# Mutating a minibinder against dynein light chain

The target is dynein light chain from Cafeteria roenbergensis.

Target sequence: MSDTKRVRIGTAVVNISTMSPAMARQAVDLATKAVRNEFTEKEMAAAIKAGMKELHPADTWHCFVGRKFSCYVSYEDGKFIYFYLGQMGVVVFAS

Starting binder: GKIKIIDQDANNSDLAVKYYRQRILNIIRKIRKFMKKNKLKDKEVDKKLDKYEKIAKKSTDEKKLEKLLEKVEELVEEVRALVAAQ

The two are predicted to dock like this:
């Protein structure tokens, strides 16, 4: 497996991002806080979604947190990110 | 845009073990912090936390760790109920 092309934002390893650097950092920072503060992945996802809504109130936000998930989604251009915090996957997007 | 996400590493046992261990230990730390913040002292909860922490640090068995995560999440709810009752 290649290890020379990894993209990082803080401790997050970015898999896919269509976000501006500023928006991507907002998503990662919200996720880092949620993972620190919330007990369950459901609670983490809710906190991240709420944080993105507060920062970008004109958009409708969605968030997945965990492992062993599959999804097929439509997203608004420039407003999708998928990254890992450790072994925990996080998807954030607007639609 | 449209995008399909499949967790390509979902069946990788070494990564699953790391995931479960990280989740378990982080929840245990949060339970202890939550108990301290809410001034909850409970010997039986402390015993469970110590036991689960030792298992999480030592085990390399994915299935055992998955079941342990379930127990730790149940303990979260038990602790929340204890705090609500005091």
């Amino acid at each position: 497996m290649s290890d020379t092309k990894r993209v990082r934002i803080g401790t997050a390893v970015v898999n896919i991002s269509t976000m501006s650097p500023a928006m991507a950092r907002q998503a990662v920072d919200l996720a880092t806080k949620a993972v620190r503060n919330e007990f369950t992945e459901k609670e983490m996802a809710a906190a991240i979604k709420a944080g993105m809504k507060e920062l970008h109130p004109a958009d409708t936000w969605h968030c997945f947190v965990g492992r062993k998930f599959s999804c097929y989604v439509s997203y608004e251009d420039g407003k999708f990110i998928y990254f890992y915090l450790g072994q925990m996957g996080v998807v954030v997007f607007a639609s | 845009g449209k995008i399909k996400i499949i967790d390509q590493d979902a069946n990788n046992s070494d990564l699953a073990v790391k995931y479960y261990r990280q989740r378990i230990l982080n929840i245990i730390r949060k339970i202890r912090k939550f108990m301290k913040k809410n001034k909850l002292k409970d010997k039986e909860v402390d015993k469970k936390l110590d036991k689960y922490e030792k298992i999480a640090k030592k085990s390399t068995d994915e299935k055992k760790l998955e079941k342990l995560l379930e127990k730790v999440e149940e303990l979260v709810e038990e602790v929340r109920a204890l705090v609500a009752a005091q």

Every structure and outcome here is a computational prediction, with nothing measured in a lab.

Candidate 1. The starting binder, our first parent, receives p.Tyr19Thr/p.Val76Leu/p.Arg80Phe. Its Tyr19 hydrogen-bonds to target Glu41, Val76 and Arg80 rest against target Phe39, and Arg80 forms a salt bridge with target Glu43. The candidate is predicted to underperform the parent badly. No reliable binding pose emerges, so lost polar contacts are only a possible cause.

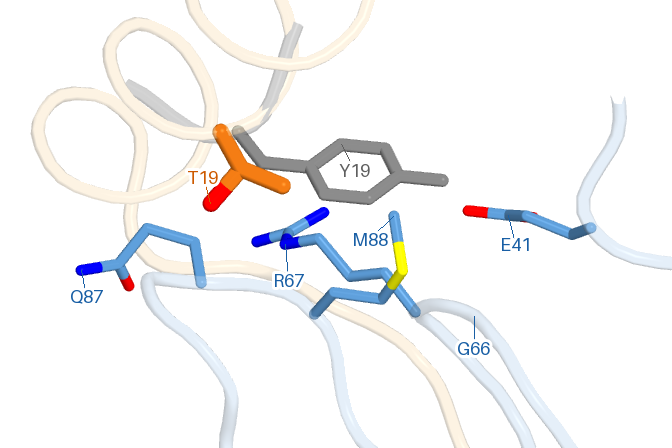
p.Tyr19Thr overlaid on the parent's pose, with the old side chain gray, the new one orange, and target residues including Glu41 and Arg67 blue. These views use one predicted model apiece and draw its polar contacts as dashes; the text counts only contacts that most of the models share.

Candidate 2. In p.Ile5Ala/p.Arg23Trp/p.Lys30Gln, the original Ile5 sits on the binder's strand against target Phe80, Tyr82 and Val91. On helix 1, Arg23 pairs with target Glu41, and Lys30 hydrogen-bonds to the backbone of target Val35 and Glu38. The mutations sharply weaken predicted binding. The binder's placement becomes uncertain, though alanine plausibly leaves the hydrophobic patch underfilled.

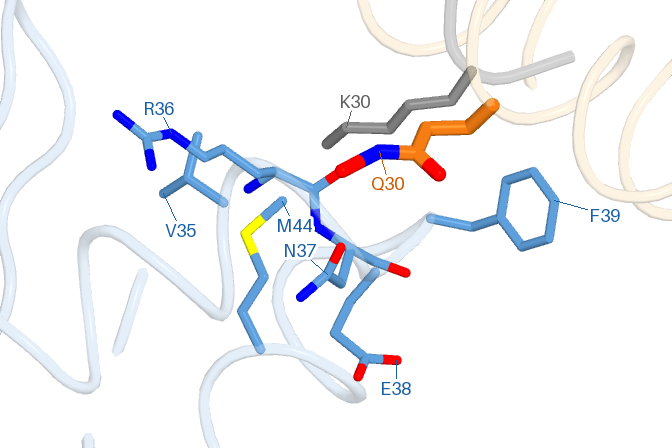
p.Lys30Gln beside target Val35, Glu38 and Phe39.

Candidate 3. The pair p.Tyr19Ile/p.Arg23Tyr replaces helix 1 neighbors that both engage target Glu41. With these installed, the design is expected to be a far inferior binder. It finds no convincing pose, perhaps because the glutamate loses a hydrogen-bond donor and a positive partner at once.

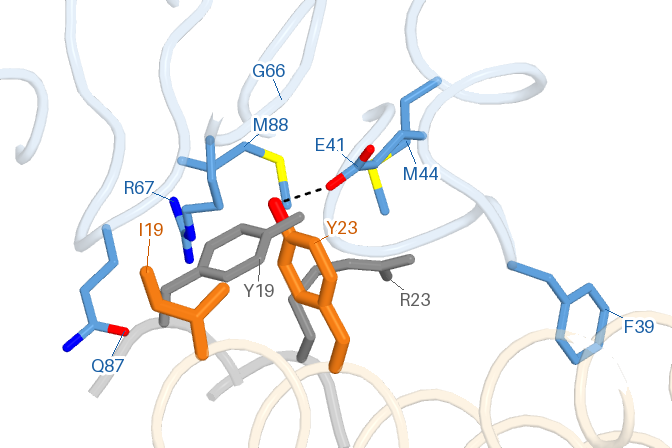
p.Tyr19Ile/p.Arg23Tyr near target Phe39, Glu41 and Arg67.

Candidate 4. Next is p.Ala10Trp/p.Tyr19Asp. The binder's loop residue Ala10 contacts target Arg67 and Lys68, while Tyr19 meets target Glu41, Arg67 and Gln87. The changes make the design bind much worse in the prediction. No dependable pose is available, but an aspartate facing target Glu41 could be repelled.

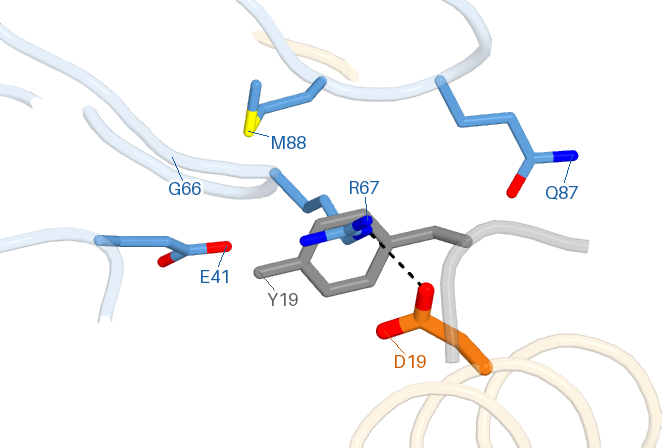
p.Tyr19Asp with target Glu41, Arg67 and Gln87.

Candidate 5. The mutations p.Lys2Tyr/p.Ala10Asp alter a strand residue touching target Ser74 and the alanine whose backbone bonds to target Arg67. This candidate is predicted to roughly match the parent, which stays. Binder Tyr2 adds contact with target Tyr72, while the loop loses hydrogen bonds to target Arg67 and Lys68. The gain and losses may cancel.

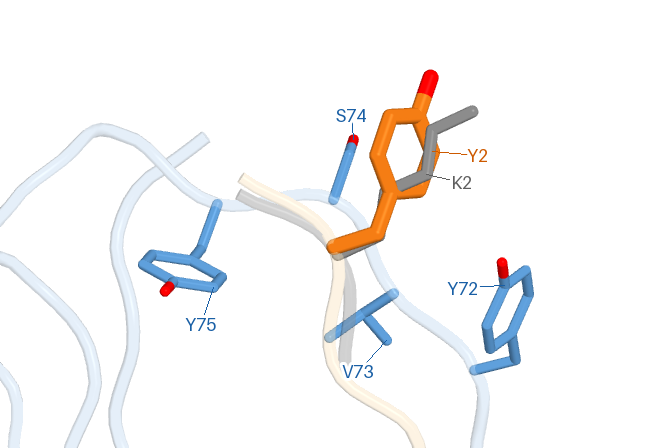
p.Lys2Tyr alongside target Tyr72 and Ser74.

Candidate 6. All of p.Ala16Pro/p.Ile27Glu/p.Lys30Tyr falls in helix 1, where Ala16 grazes target Arg67, Ile27 brushes target Phe39, and Lys30 bonds to the target backbone. The set greatly weakens computed binding. The pose is unresolved, but proline can disrupt a helix, and glutamate seems a poor neighbor for an aromatic ring.

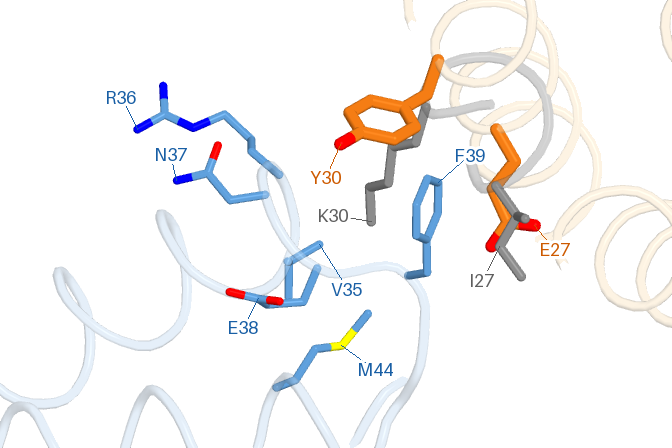
p.Ile27Glu/p.Lys30Tyr near target Val35, Glu38 and Phe39.

Candidate 7. For p.Lys18Gln/p.Val76Trp, the binder's original Lys18 lies against target Gln87 and its Val76 against target Phe39. With both in place, the design is predicted to be a far poorer binder. It cannot be placed with confidence. Tryptophan may crowd the phenylalanine, although neither mutation is tested alone.

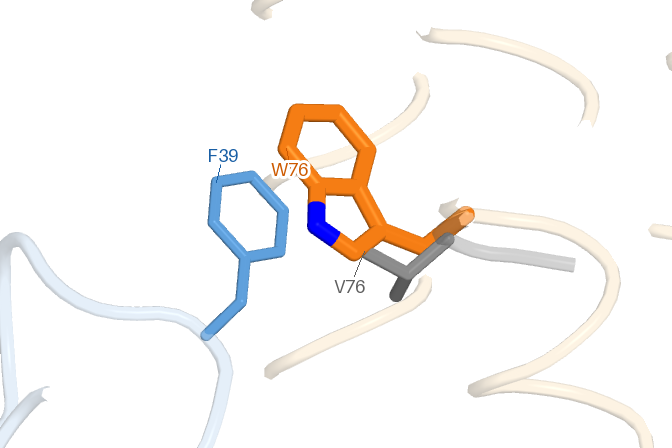
p.Val76Trp facing target Phe39.

Candidate 8. In p.Ile3Gln/p.Asp7Ile/p.Arg23Lys, the outgoing Ile3 nestles against target Ile16, Tyr75 and Phe80, Asp7 bonds to the backbone of target Lys68, and Arg23 pairs with target Glu41. The modelled candidate underperforms the parent. Binder Lys23 keeps the salt bridge, but the strand slides: Ile7 takes over Ile5's hydrophobic site, and Gln3 moves to target Tyr75 and Asp77. The spacing of hydrophobic residues may set the strand's alignment.

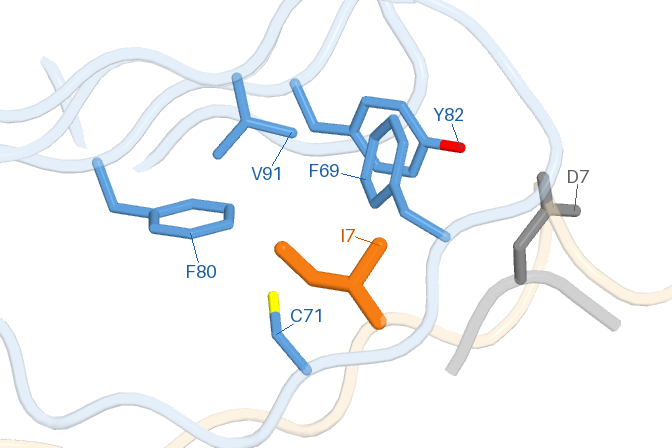
p.Asp7Ile among target Phe69, Phe80, Tyr82 and Val91, with the parent overlaid on the new pose.

Candidate 9. The set p.Lys2Gln/p.Tyr19Phe/p.Lys30Met changes residues that meet target Ser74, Glu41 and the Val35 and Glu38 backbone, respectively. It weakens predicted binding. Binder Gln2 gains a hydrogen bond to target Tyr72, but Phe19 and Met30 only pack, and Arg23 loses its salt bridge. Nonpolar contact apparently fails to repay the lost polar bonds.

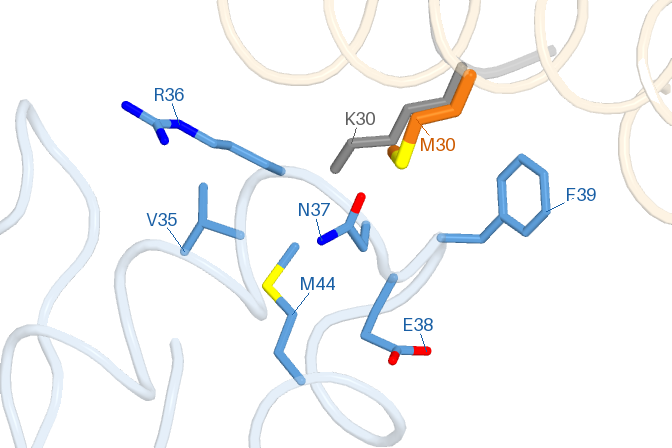
p.Lys30Met against target Asn37, Glu38 and Phe39.

Candidate 10. The single mutation p.Arg23Met removes a salt bridge to target Glu41 and a hydrogen bond to the backbone of target Phe39. With it installed, the design is predicted to be a superior binder and becomes the parent. Met23 only skims the target, but binder Tyr19 now also presses against target Glu41, Gly66 and Met88. A slimmer, uncharged neighbor may let the tyrosine settle in.

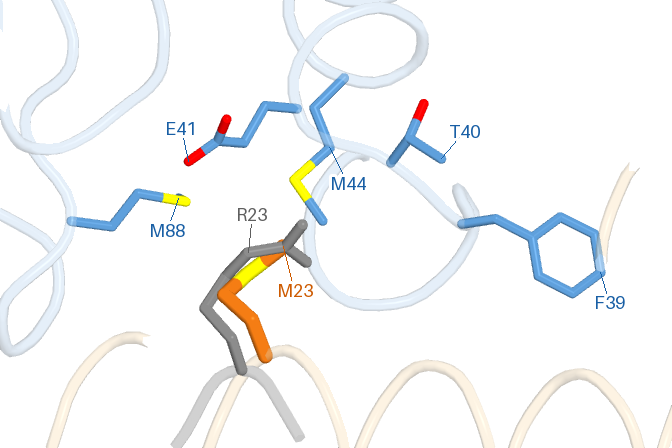
p.Arg23Met near target Phe39, Glu41 and Met44.

Candidate 11. The new parent receives p.Asp9Glu/p.Lys30Leu. Its Asp9 backbone bonds to target Arg67, and Lys30 still reaches the backbone of target Val35 and Glu38. The mutations are expected to make it bind worse. Binder Glu9 hardly reaches the arginine, and Leu30 lies along target Arg36 through Phe39 without hydrogen bonding. New bonds from binder Gln22 and Asn26 seem insufficient compensation.

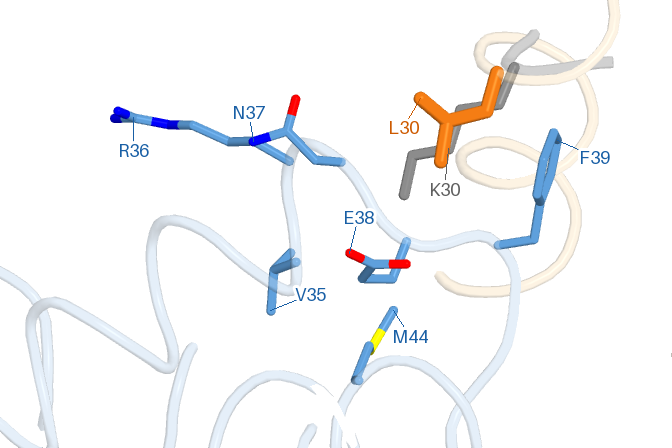
p.Lys30Leu along target Arg36, Asn37, Glu38 and Phe39.

Candidate 12. In p.Gly1Met/p.Met23Lys, the original Gly1 bonds through its backbone to target Tyr75 and Asp77, and Met23 lightly touches target Glu41. The candidate is computed to underperform the parent. Binder Met1 leans on the glycine's partners and Lys23 restores the salt bridge, but Tyr19 loses contact with target Gly66 and Met88. A charge at position 23 may unsettle the tyrosine.

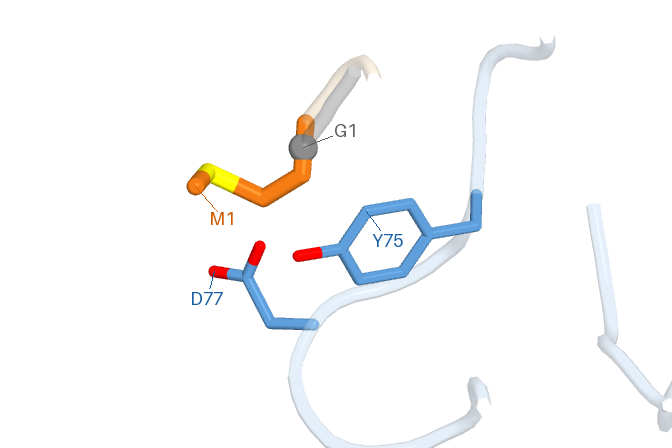
p.Gly1Met beside target Tyr75 and Asp77.

Candidate 13. The pair p.Ile5Val/p.Leu69Lys changes the strand residue lodged against target Cys71, Phe80, Tyr82 and Val91, plus a helix 3 residue with no consistent target contact. Together they strengthen predicted binding, and both carry forward. Binder Lys69 forms a salt bridge with target Glu41, Glu62 forms one with target Lys68, and Met23 settles against target Glu41 and Met88. Binder Val5 now touches target Tyr72, suggesting a shifted strand. The new charge pairs may explain the gain, but neither mutation is isolated.

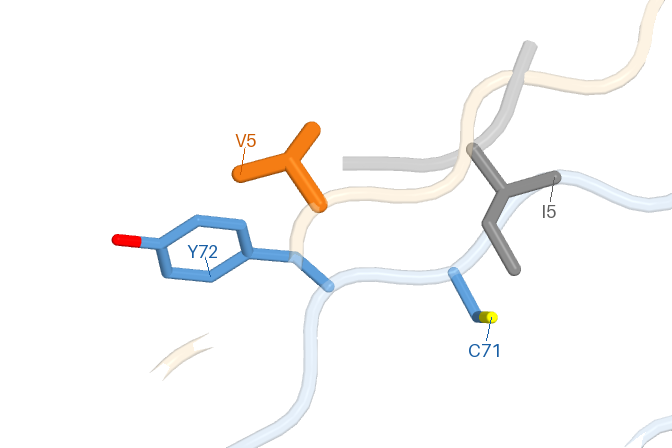
p.Ile5Val by target Cys71 and Tyr72, with the previous parent overlaid on the new pose.

Candidate 14. Before p.Lys2Gln/p.Asp7Pro/p.Gln8Glu, binder Lys2 pairs backbones with target Tyr75, Asp7 has no stable partner, and Gln8 touches target Phe69. The set is predicted to make the design bind better, and this becomes the parent. Binder Gln2 hydrogen-bonds to target Tyr72, Pro7 rests on target Phe69 and Ser70, and Val5 occupies the hydrophobic patch. Binder Glu8 gains a salt bridge to target Arg6 and hydrogen bonds to target Asn15 and Tyr84. Proline's rigidity may help present the glutamate to these partners.

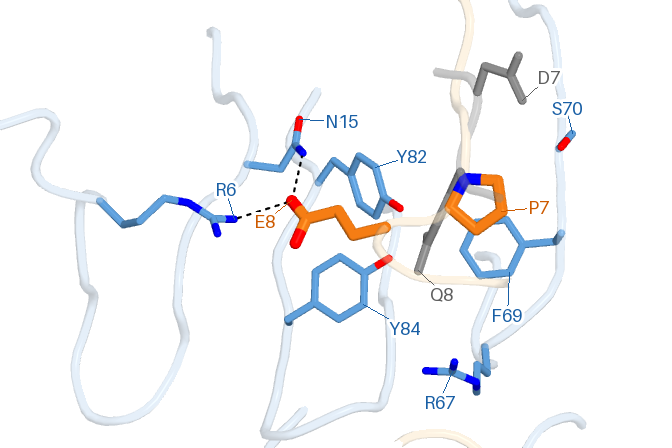
p.Asp7Pro/p.Gln8Glu near target Arg6, Asn15, Phe69 and Tyr84, with the previous parent overlaid on the new pose.

Candidate 15. The mutation p.Leu15Arg replaces a helix 1 residue lying against target Gln87. The candidate about matches the parent in the prediction and is not kept. Binder Arg15 preserves that contact and adds a hydrogen bond, but Asn12 loses its bond to target Arg67 and Glu62 its bridge to target Lys68. It looks like an even trade.

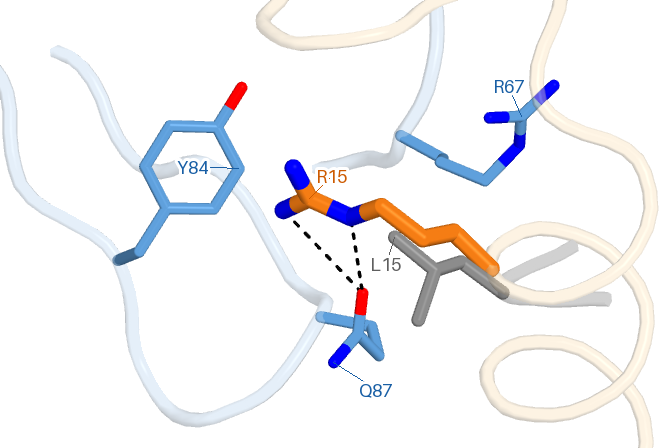
p.Leu15Arg with target Arg67, Tyr84 and Gln87.

Candidate 16. The set p.Pro7Ile/p.Glu62Arg/p.Arg80Thr replaces the proline on target Phe69 and Ser70, along with helix 3 residues bridging to target Lys68 and Glu43. It severely weakens predicted binding. Binder Ile7 pairs backbones with target Phe69, but Arg62 sits near the likewise positive target Arg67, and Thr80 makes no lasting contact. Lost charge complementarity is a likely contributor.

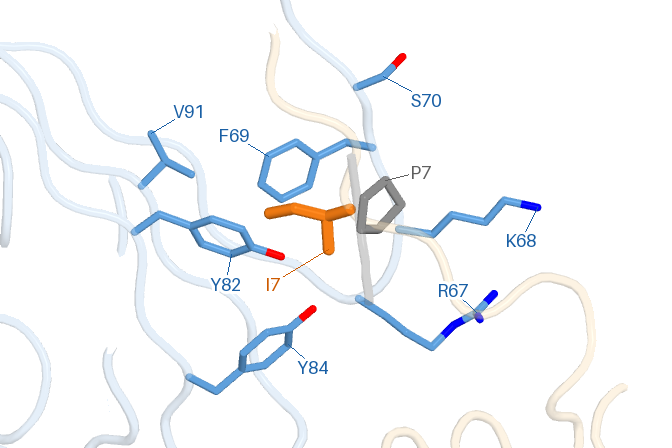
p.Pro7Ile beside target Phe69, Ser70 and Tyr82.

Candidate 17. In p.Lys4Ile/p.Pro7Ser/p.Glu8Tyr, the original Lys4 touches target Tyr72, Pro7 covers target Phe69 and Ser70, and Glu8 engages target Arg6, Asn15 and Tyr84. With these installed, the design is expected to be an inferior binder. Binder Ile4 keeps its contact and Ser7 bonds to the backbone of target Phe69, but Tyr8 makes only glancing contact. Losing the glutamate's polar network probably matters.

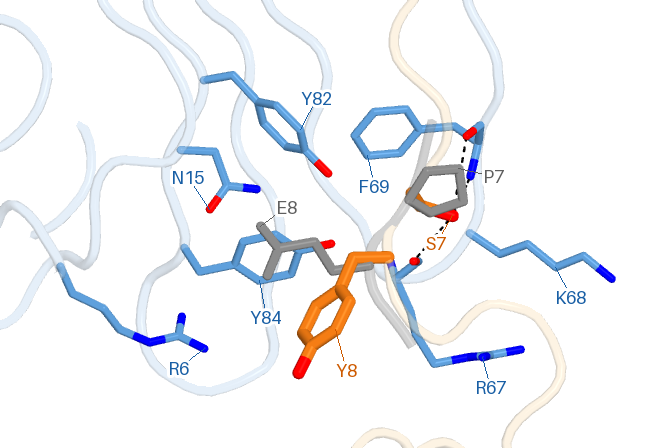
p.Pro7Ser/p.Glu8Tyr near target Arg6, Asn15, Phe69 and Tyr84.

Candidate 18. On helix 3, p.Glu62Asp/p.Glu73Arg shortens the partner of target Lys68 and reverses a charge that touches target Thr40, close to Glu41. The pair makes the design bind far worse in the prediction. Binder Asp62 loses the salt bridge, Arg73 scarcely meets target Thr40, and Glu8 loses its bond to target Asn15. Aspartate may be too short, and any relief of repulsion fails to compensate.

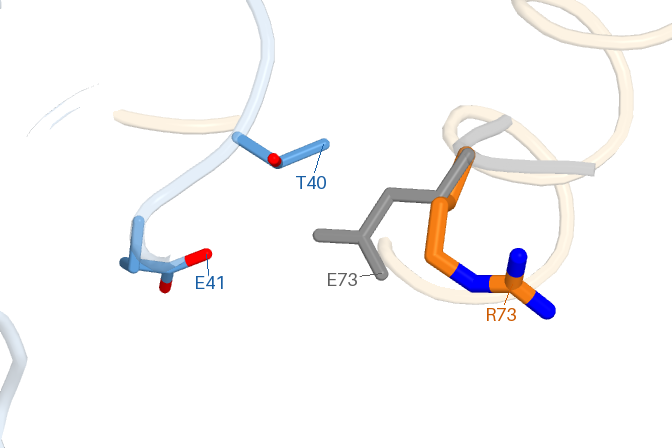
p.Glu73Arg next to target Thr40 and Glu41.

Candidate 19. The set p.Glu8Ser/p.Asp9Glu/p.Lys30Arg changes the partners of target Arg6, Arg67 and the Val35 and Glu38 backbone, respectively. The candidate is predicted to underperform the parent. Binder Ser8 and Glu9 keep only faint contacts, and Arg30 bonds to the backbone of target Asn37 instead. The lost salt bridge may contribute, and even the swaps that preserve charge do not preserve the original bonds.

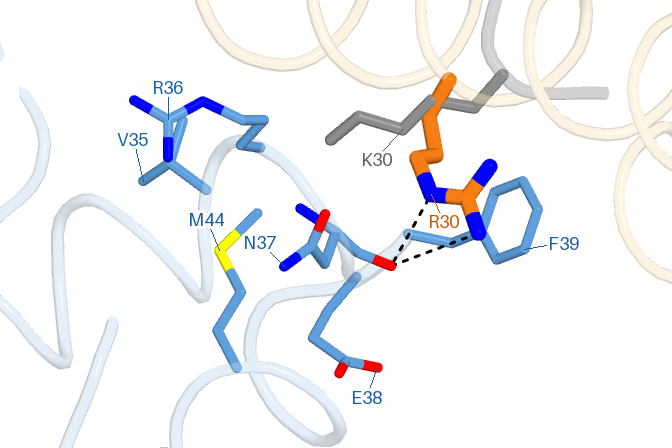
p.Lys30Arg beside target Val35, Asn37 and Phe39.

The best design overall is candidate 14, which is predicted to bind far better than the start and carries p.Lys2Gln/p.Ile5Val/p.Asp7Pro/p.Gln8Glu/p.Arg23Met/p.Leu69Lys.

Final binder: GQIKVIPEDANNSDLAVKYYRQMILNIIRKIRKFMKKNKLKDKEVDKKLDKYEKIAKKSTDEKKLEKLKEKVEELVEEVRALVAAQ

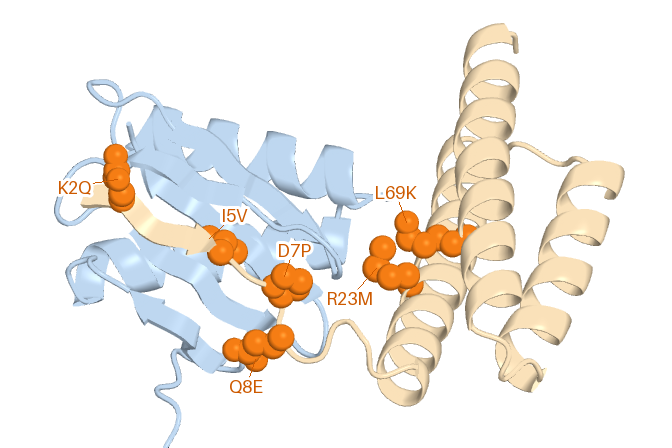
The final complex, with the target pale blue, the binder pale orange, and side chains that differ from the start as orange spheres.

For this target, the predictions favor a binder strand that pairs with the backbone of target Cys71, Val73 and Tyr75, with branched hydrophobic side chains at binder positions 3 and 5 facing the patch around target Phe80. They favor following it with Pro7 and a Glu8 that reaches target Arg6 and Asn15, although those arrive together with Gln2 and share the credit.

On binder helix 1, they favor Tyr19 for its ring and hydroxyl, Lys30 for bonding to the target backbone, and a flexible, uncharged Met23, the only gain traced to a single mutation. Binder Ile27, Ile31, Phe34 and Val76 give target Phe39 a hydrophobic seat. On helix 3, binder Glu62, Lys69 and Arg80 complement target Lys68, Glu41 and Glu43, respectively.

The predictions disfavor replacing binder Tyr19 or Lys30, enlarging Val76, putting proline in helix 1, or giving up the salt bridges at positions 8, 62 and 80, though each warning rests on combined mutations. They also suggest judging a salt bridge by its surroundings: target Glu41 appears better served from binder position 69 than from position 23.